Mutating a nanobody against Ribonuclease Z

The target is Ribonuclease Z from a Flavobacteriales bacterium, possibly a single domain of it: MKIEHSENFVIVKKDTNQLENFIISLETKINNQLRDKNMIIDLLDFSELTSDLLKLFLKLIVICQKSNNSFVIVNNHINLNEVSDEMMVVPTIQEAKDIVEMEIIERELGM

The starting binder is this nanobody, numbered sequentially rather than by an antibody scheme: EVQLVESGGGLVQAGGSLRLSCVASGITFGNGINAWYRQPPGNERDWVATIYDDITVYADSVKGRFTVSRDNAKNTLYLQMNSLEPEDTATYYCWDNYHEIWGQGTLVTVSS

Co-folded model of the target and the binder:
Amino acid sequence: MKIEHSENFVIVKKDTNQLENFIISLETKINNQLRDKNMIIDLLDFSELTSDLLKLFLKLIVICQKSNNSFVIVNNHINLNEVSDEMMVVPTIQEAKDIVEMEIIERELGM
Amino acid sequence: EVQLVESGGGLVQAGGSLRLSCVASGITFGNGINAWYRQPPGNERDWVATIYDDITVYADSVKGRFTVSRDNAKNTLYLQMNSLEPEDTATYYCWDNYHEIWGQGTLVTVSS
């Protein structure tokens, strides 16, 4: 996995790892080095992603929600009609950045 | 000694059912990621199903027919296979992601 740090979020890219290995590594980092970070998960190179496979992220989403942090998934192949309402999936990195920045503002306003 | 041992494979007629078991020794499955894979004769190993905590996900080819589960008290991973088809013929492997180990496999043959 590749990690890019920015002021308000981190972008975590799945590169060549199997999805299961990526999930475990991500959980470890979210509980340690990336604790309390707003997360953008870049899955653009994962062409076989399905709405069922997205369920593997649910535990991580709950961890981030409990710490009042954003968790946005980036993929442009998935059928959004099949994605659970708990998940924020957008087709581009820029849209993910926009969502995170909007959510930060909303939290600062007590919304 | 650390190992995963699959059992429950065998010959079954199309439309039948089998339950595979994978018992871990030397390690504990816990709430981690465990999976079933299968390797059809002469083909590559294919992902079948994954369990992570209580979340289960399935390959499209087995969805609705196969169920993965885990009994942590028995340190055992299960694969319930229903409505079996000849295309399900393969050696089935148990996988523990945290320890990065495979079982030796159990052969399932589905006859028409």

Every structure and every change in binding described here is predicted, not measured.

Problem 1. The starting design has no reliably modelled position on the target, so its contacts are unknown. If we swap in E100Y, trading an acid in CDR3 for an aromatic ring, does the binder hold on any differently?

Solution. Yes, its predicted hold weakens. Its placement stays uncertain, so no contact explains the loss, and Glu100 stays.

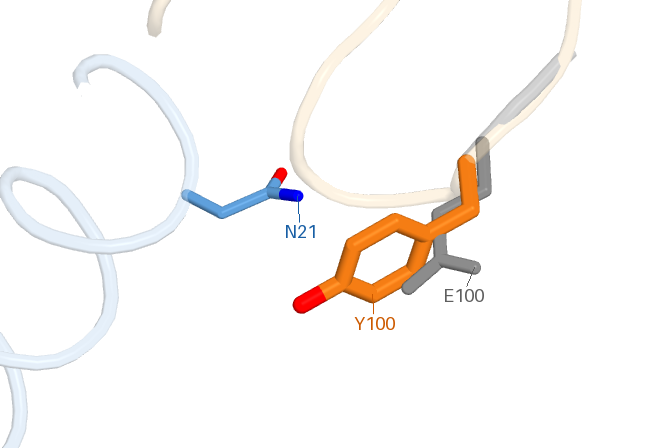
E100Y beside target Asn21, with the old side chain in gray, the new one in orange and the target in blue. Only one of the repeated predictions is pictured each time, with dashes for its possible hydrogen bonds; the text follows the consensus of the predictions, so the two can differ.

Problem 2. D53E lengthens the binder's Asp53, a CDR2 residue with no established partner, by one carbon. If this variant were built, would it beat the starting design?

Solution. Probably not; it is predicted to fall short. The charge is unchanged, so length may matter, but there is no trustworthy structure to check this against.

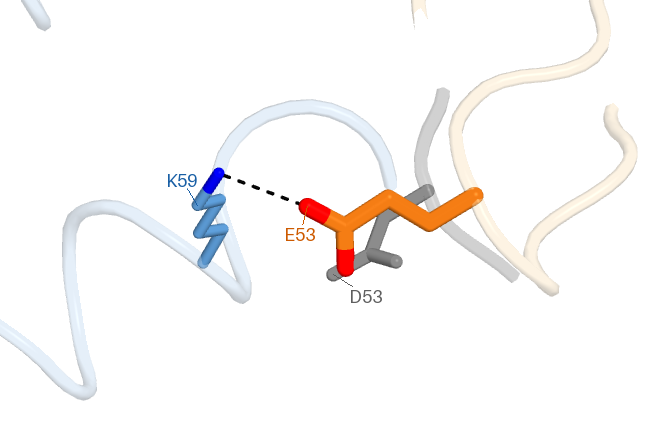
D53E shown with target Lys59.

Problem 3. Y52F removes the hydroxyl from the binder's Tyr52 in CDR2, whose contacts are also unknown. What consequence does this have for binding?

Solution. Predicted binding becomes weaker, and the mutation is dropped. The complex is again too uncertain to show why.

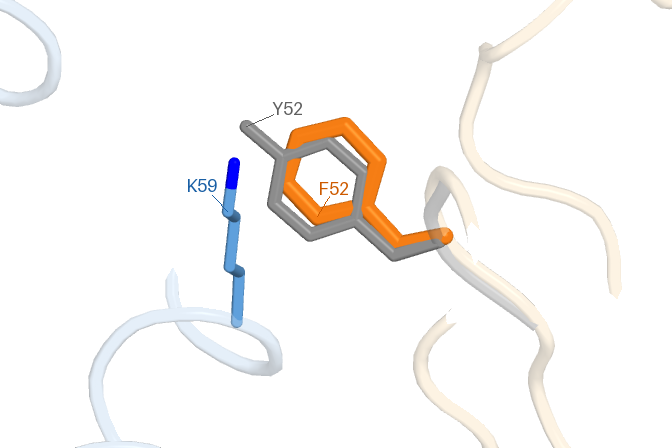
Y52F near target Lys59, with the old binder laid onto the new pose.

Problem 4. I33R puts a long, positive side chain in place of hydrophobic Ile33, in CDR1 of the still unplaced binder. Does the binder become less sticky toward the target?

Solution. Yes, it is computed to be less sticky. The position may prefer a nonpolar residue, though no dependable contacts are available to support that guess.

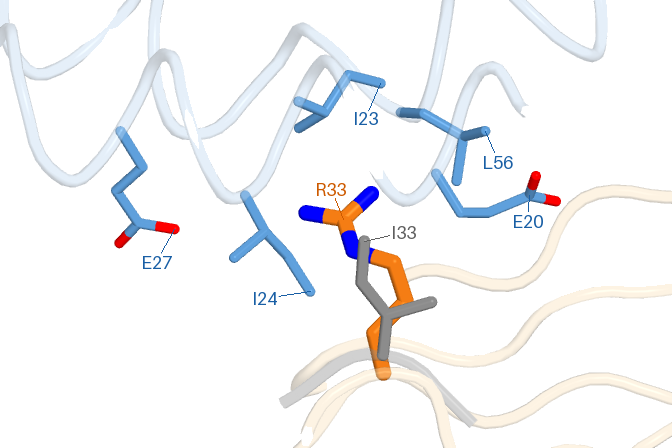
I33R among target Glu20, Ile23, Ile24, Glu27 and Leu56.

Problem 5. W95Y replaces the binder's Trp95 in CDR3, which has no defined contacts, with a smaller ring bearing a hydroxyl. Is it expected to enhance or reduce affinity?

Solution. It is expected to enhance affinity, and the variant becomes the best design so far. The binder now takes up a credible position, with Tyr95 just grazing Gln18 in a target loop. So light a touch hardly explains the gain; perhaps the smaller ring lets the surfaces meet.

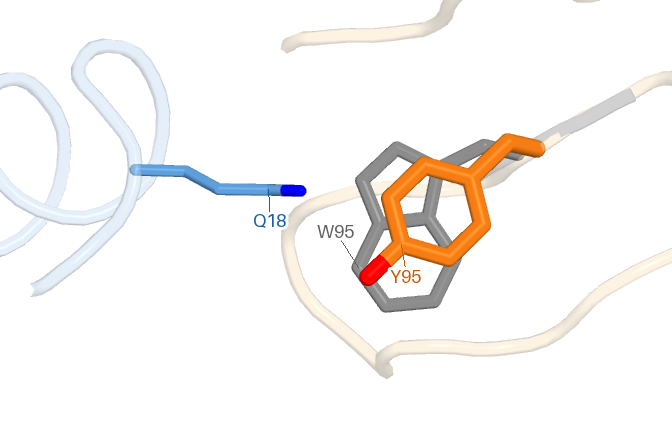
W95Y beside target Gln18.

Problem 6. The binder's Thr50 in CDR2 rests against Glu20, on a target helix, and hydrogen bonds to it. If we add T50K, does the binder's hold change?

Solution. Yes, it is predicted to hold on better, and T50K is carried forward with W95Y. Lys50 forms a salt bridge with target Glu20 and reaches target Leu53, so it probably contributes both a matching charge and a long nonpolar stem. Elsewhere, binder Tyr37 gains a hydrogen bond to Glu20, and binder Asn97 gains one to that residue's backbone. Binder Tyr52 now meets target Ile24, while binder Tyr98 leaves it.

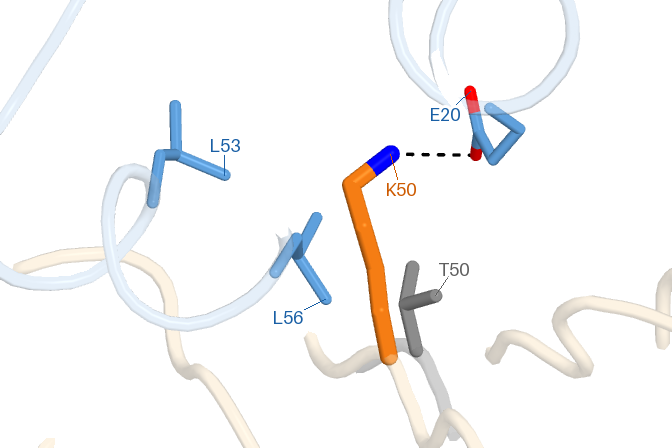
T50K with target Glu20, Leu53 and Leu56.

Problem 7. The binder's Asn97 in CDR3 lies against target Glu20, hydrogen bonding to its backbone and to target Asn21. Would an N97I variant outdo the best design so far?

Solution. Probably not; it is predicted to fall far short, and the binder no longer has a clear placement. Isoleucine's side chain cannot make those hydrogen bonds, and it probably suits this polar spot poorly.

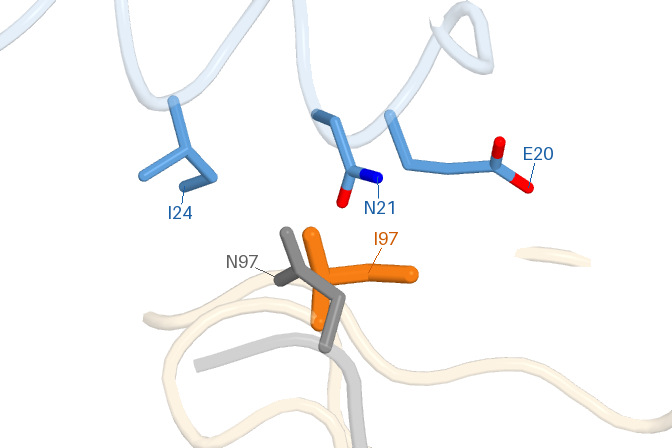
N97I with target Glu20, Asn21 and Ile24.

Problem 8. The binder's Ile33 nestles against Glu20, Ile23 and Ile24 on the target helix. What does I33W, a much larger hydrophobic replacement, do to binding?

Solution. Modelled binding becomes much weaker, and no reliable complex emerges. Tryptophan is likely too bulky for the space that isoleucine fills.

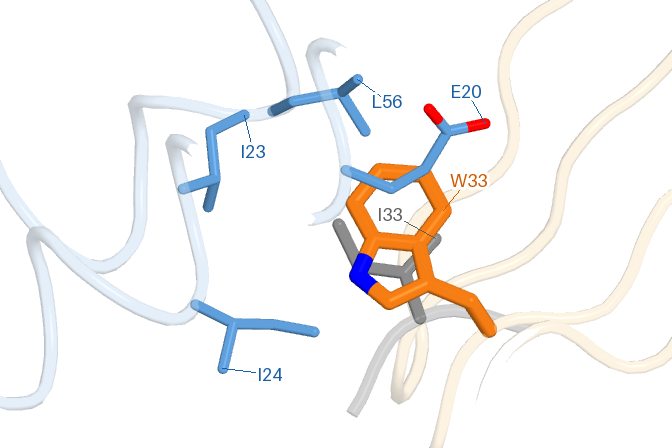
I33W with target Glu20, Ile23, Ile24 and Leu56.

Problem 9. The binder's Tyr52 now touches target Ile23, Ile24, Leu56 and Lys59, and hydrogen bonds to target Glu27. With Y52F in this setting, does the binder become less sticky?

Solution. No, it is predicted to be about equally sticky, so Tyr52 stays. Phe52 keeps the packing and loses the hydrogen bond, which suggests that the ring does most of the work. The same mutation is harmful in step 3, a reminder that an outcome can depend on the rest of the design.

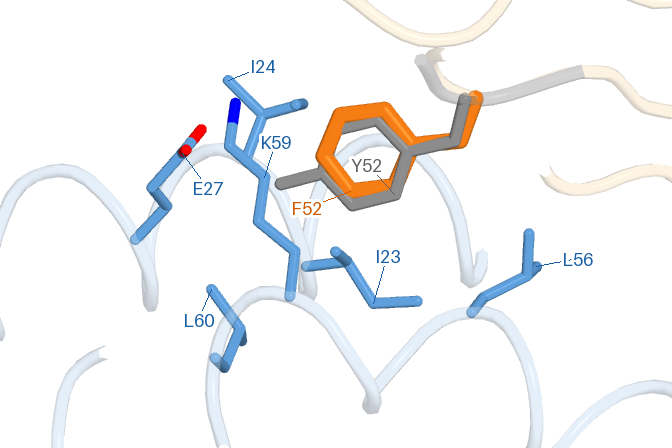
Y52F among target Ile23, Ile24, Glu27, Leu56, Lys59 and Leu60.

Problem 10. N97D turns the amide of the binder's Asn97, which bonds to target Asn21 and the Glu20 backbone, into an acid of similar shape. Should we expect affinity to rise or fall?

Solution. It is expected to fall sharply, and the binder's position becomes uncertain. Aspartate cannot donate a hydrogen bond as the amide can, and its negative charge probably repels target Glu20.

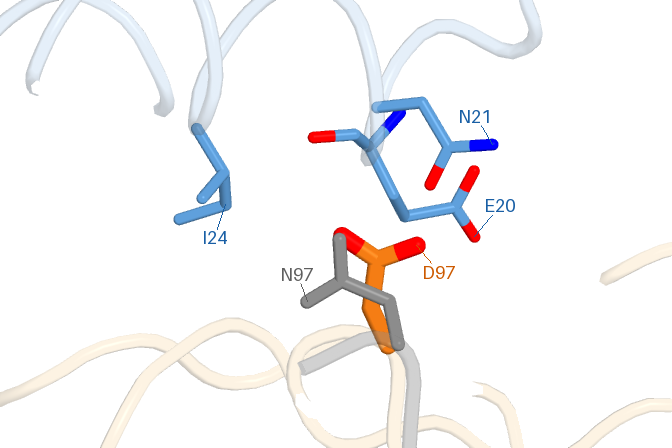
N97D laid onto the earlier design's pose, with target Glu20, Asn21 and Ile24.

Problem 11. The binder's Asp53 forms a salt bridge with target Lys59. If we swap in D53S, does the binder grip the target any differently?

Solution. Yes, its predicted grip is far weaker. Ser53 only brushes Lys59, and binder Asn97 loses its bond to the target's Glu20 backbone. The charge pair appears important. Since glutamate also falls short in step 2, albeit in an unplaced design, aspartate's length may count as well.

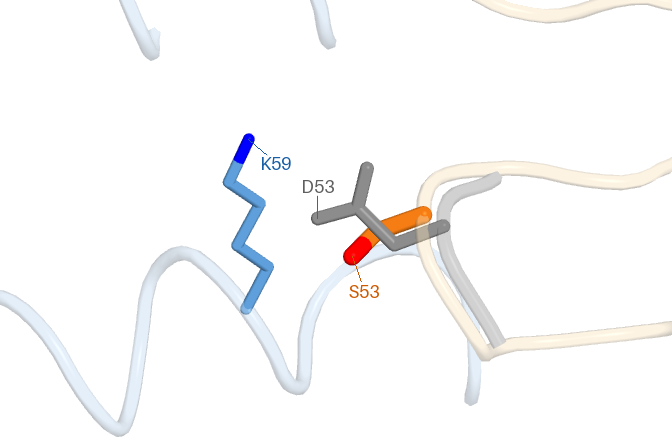
D53S beside target Lys59.

Problem 12. I33V trims one carbon from the binder's Ile33, where it meets target Glu20, Ile23 and Ile24. Assuming this variant were built, would it bind better than the best design so far?

Solution. Probably not; it is computed to be far worse, with no dependable placement. Valine may leave a gap against the helix. With both smaller and larger residues faring badly, the site seems to demand a close fit.

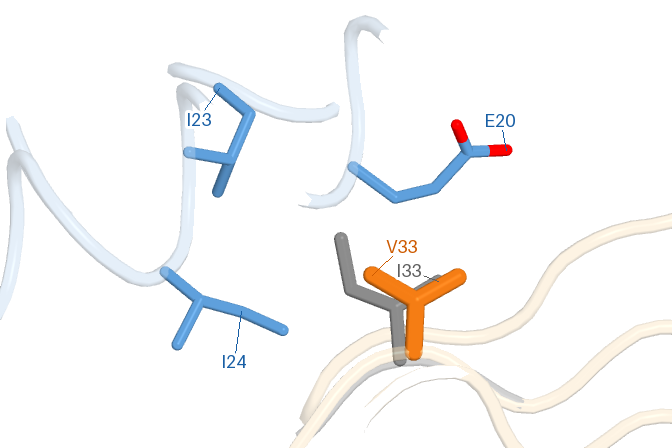
I33V with target Glu20, Ile23 and Ile24.

Problem 13. K50D shortens the binder's Lys50 and reverses its charge, where it pairs with target Glu20 and touches target Leu53. What is the consequence for binding?

Solution. Predicted binding becomes weaker. Asp50 still touches Glu20 but no longer reaches Leu53, and repulsion between the neighbouring acids is the likely problem. Binder Tyr37 also loses its hydrogen bond to Glu20, binder Tyr52 leaves target Ile24, and the backbone of binder Tyr58 loses its bond to target Asp52.

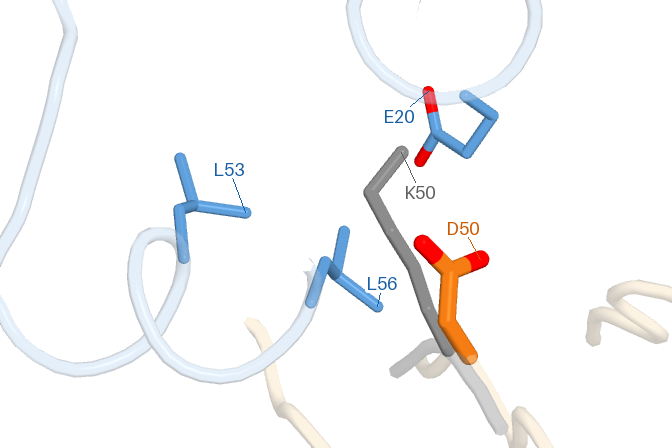
K50D with target Glu20, Leu53 and Leu56.

Problem 14. The binder's Gly32 in CDR1 makes only glancing contact with target Ile24. Does G32W, which adds a large aromatic side chain there, make the binder less sticky?

Solution. Yes, it is predicted to be much less sticky. Trp32 still only skims Ile24, and binder Asn97 loses its bond to the target's Glu20 backbone. The contacts explain little of so large a drop; the loop may need glycine's small size or flexibility.

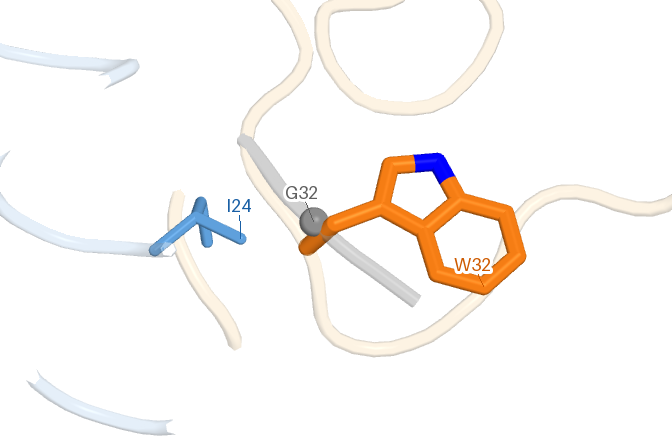
G32W beside target Ile24.

Problem 15. I33P/Y52N changes the binder's Ile33 and Tyr52, which both lie against target Ile23 and Ile24. Ile33 also meets target Glu20, and Tyr52 meets target Glu27, Leu56 and Lys59. Is the pair expected to enhance or reduce affinity?

Solution. It is expected to reduce affinity greatly, leaving no convincing complex. Proline may distort CDR1, and asparagine gives up the ring's broad nonpolar surface, but this step cannot divide the blame between them.

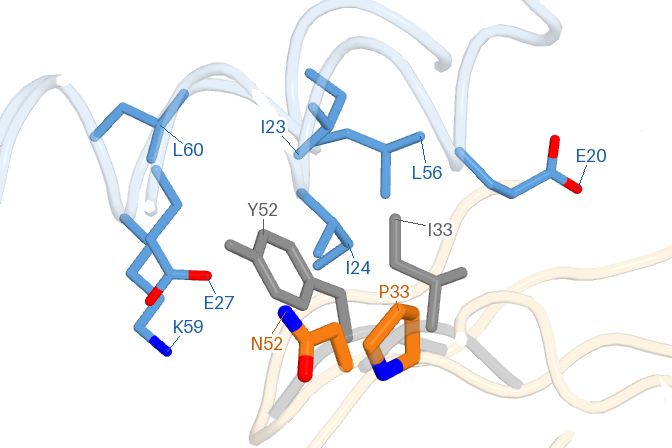
I33P/Y52N laid onto the earlier design's pose, with target Glu20, Ile23, Ile24, Glu27, Leu56, Lys59 and Leu60.

Problem 16. The binder's Tyr52 spans target Ile23, Ile24, Leu56 and Lys59 while bonding to target Glu27. If we enlarge its ring with Y52W, does the binder hold on any differently?

Solution. Yes, it is predicted to hold on better, and Y52W joins the best design so far. Trp52 keeps those neighbours and now presses against Glu27 without the hydrogen bond, though binder Ile55 loses touch with target Leu58. As step 9 also suggests, covering this largely hydrophobic patch probably matters more than the hydroxyl does.

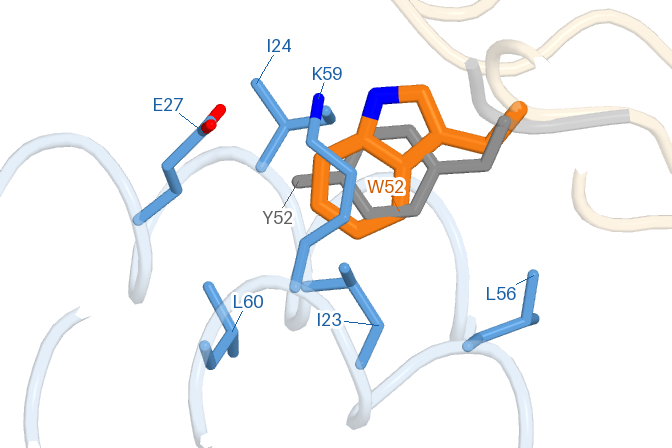
Y52W among target Ile23, Ile24, Glu27, Leu56, Lys59 and Leu60.

Problem 17. In CDR3, the binder's Asn97 hydrogen bonds to target Asn21 and the Glu20 backbone, while its neighbour Tyr98 has no lasting target contact. Would an N97T/Y98P variant beat the best design so far?

Solution. Most likely yes, by prediction, and both mutations are kept. Thr97 sits against target Glu20 and Asn21 without the old hydrogen bonds, and Pro98 lightly touches target Ile24. Binder Tyr37 gains packing against Glu20, as do binder Tyr95 and Glu100 against Asn21. A compact polar residue beside a rigid proline may seat the loop more closely, but neither mutation can be credited alone.

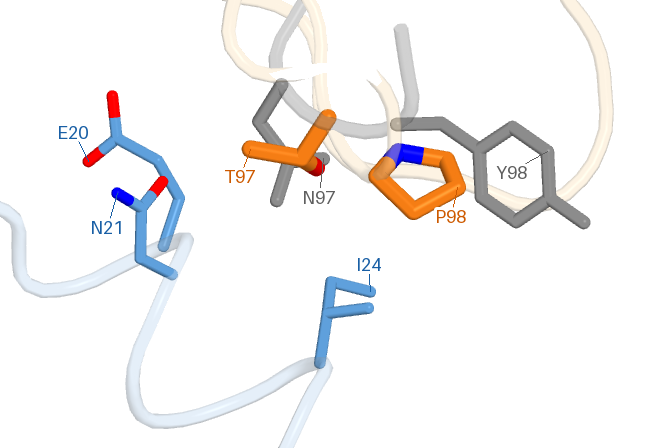
N97T/Y98P with target Glu20, Asn21 and Ile24.

Problem 18. The binder's Tyr95 lies against target Glu20 and Asn21 and hydrogen bonds to the latter. What does removing its hydroxyl with Y95F do to binding?

Solution. Computed binding becomes weaker, so Tyr95 stays. Phe95 contacts target Gln18 and Glu20 but loses Asn21. Unlike the hydroxyl removed in step 9, this one seems to matter, probably by tying the ring to a polar partner.

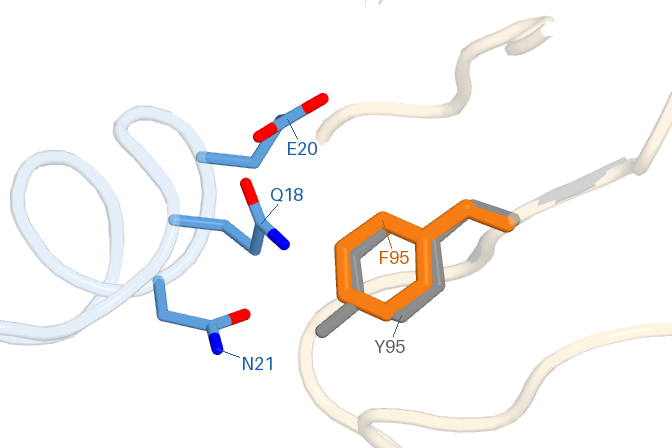
Y95F with target Gln18, Glu20 and Asn21.

Problem 19. The binder's Thr97 rests against target Glu20 and Asn21. With T97Q, which supplies a longer side chain ending in an amide, does the binder become less sticky?

Solution. Yes, it is predicted to be far less sticky. Gln97 adds a hydrogen bond to Asn21 and reaches target Ile24, yet binder Tyr95 and Glu100 both lose their packing against Asn21. The longer side chain probably gains its contacts by crowding out its neighbours.

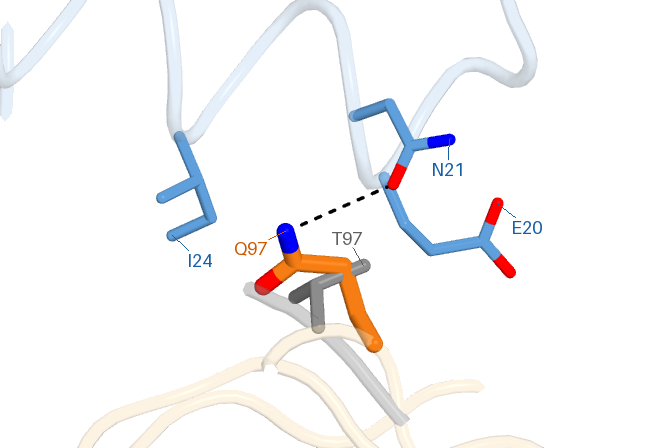
T97Q with target Glu20, Asn21 and Ile24.

The best design overall comes from step 17 and carries T50K/Y52W/W95Y/N97T/Y98P. It has a confidently modelled interface and is predicted to bind far better than the starting design.

Its sequence is: EVQLVESGGGLVQAGGSLRLSCVASGITFGNGINAWYRQPPGNERDWVAKIWDDITVYADSVKGRFTVSRDNAKNTLYLQMNSLEPEDTATYYCYDTPHEIWGQGTLVTVSS

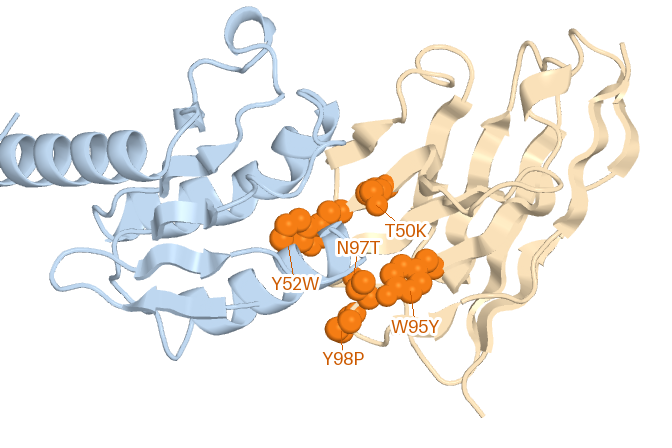
The whole final complex, with the target in pale blue, the binder in pale orange and the side chains that differ from the start as orange spheres.

The predictions favor a binder that covers the target's helical patch of Ile23, Ile24 and Leu56 with well-fitted hydrophobic side chains: isoleucine at binder position 33 and an aromatic ring, preferably tryptophan, at 52. Around the patch they favor complementary charges, with binder Lys50 facing target Glu20 and binder Asp53 facing target Lys59. Near target Asn21, they favor the hydroxyl of binder Tyr95 and a compact, neutral, polar residue at 97, best of all Thr97 together with Pro98.

Other modelled contacts are untested by mutation. Binder Tyr37 bonds to target Glu20, binder Lys63 and the Tyr58 backbone engage target Asp52, and binder Trp47, Ile55 and Val57 lie along the target's stretch from Asp52 to Leu56.

The predictions argue against an acid at binder position 50 or 97, a hydrophobic or long side chain at 97, bulk at 32, a change of size at 33, and losing the charge at 53.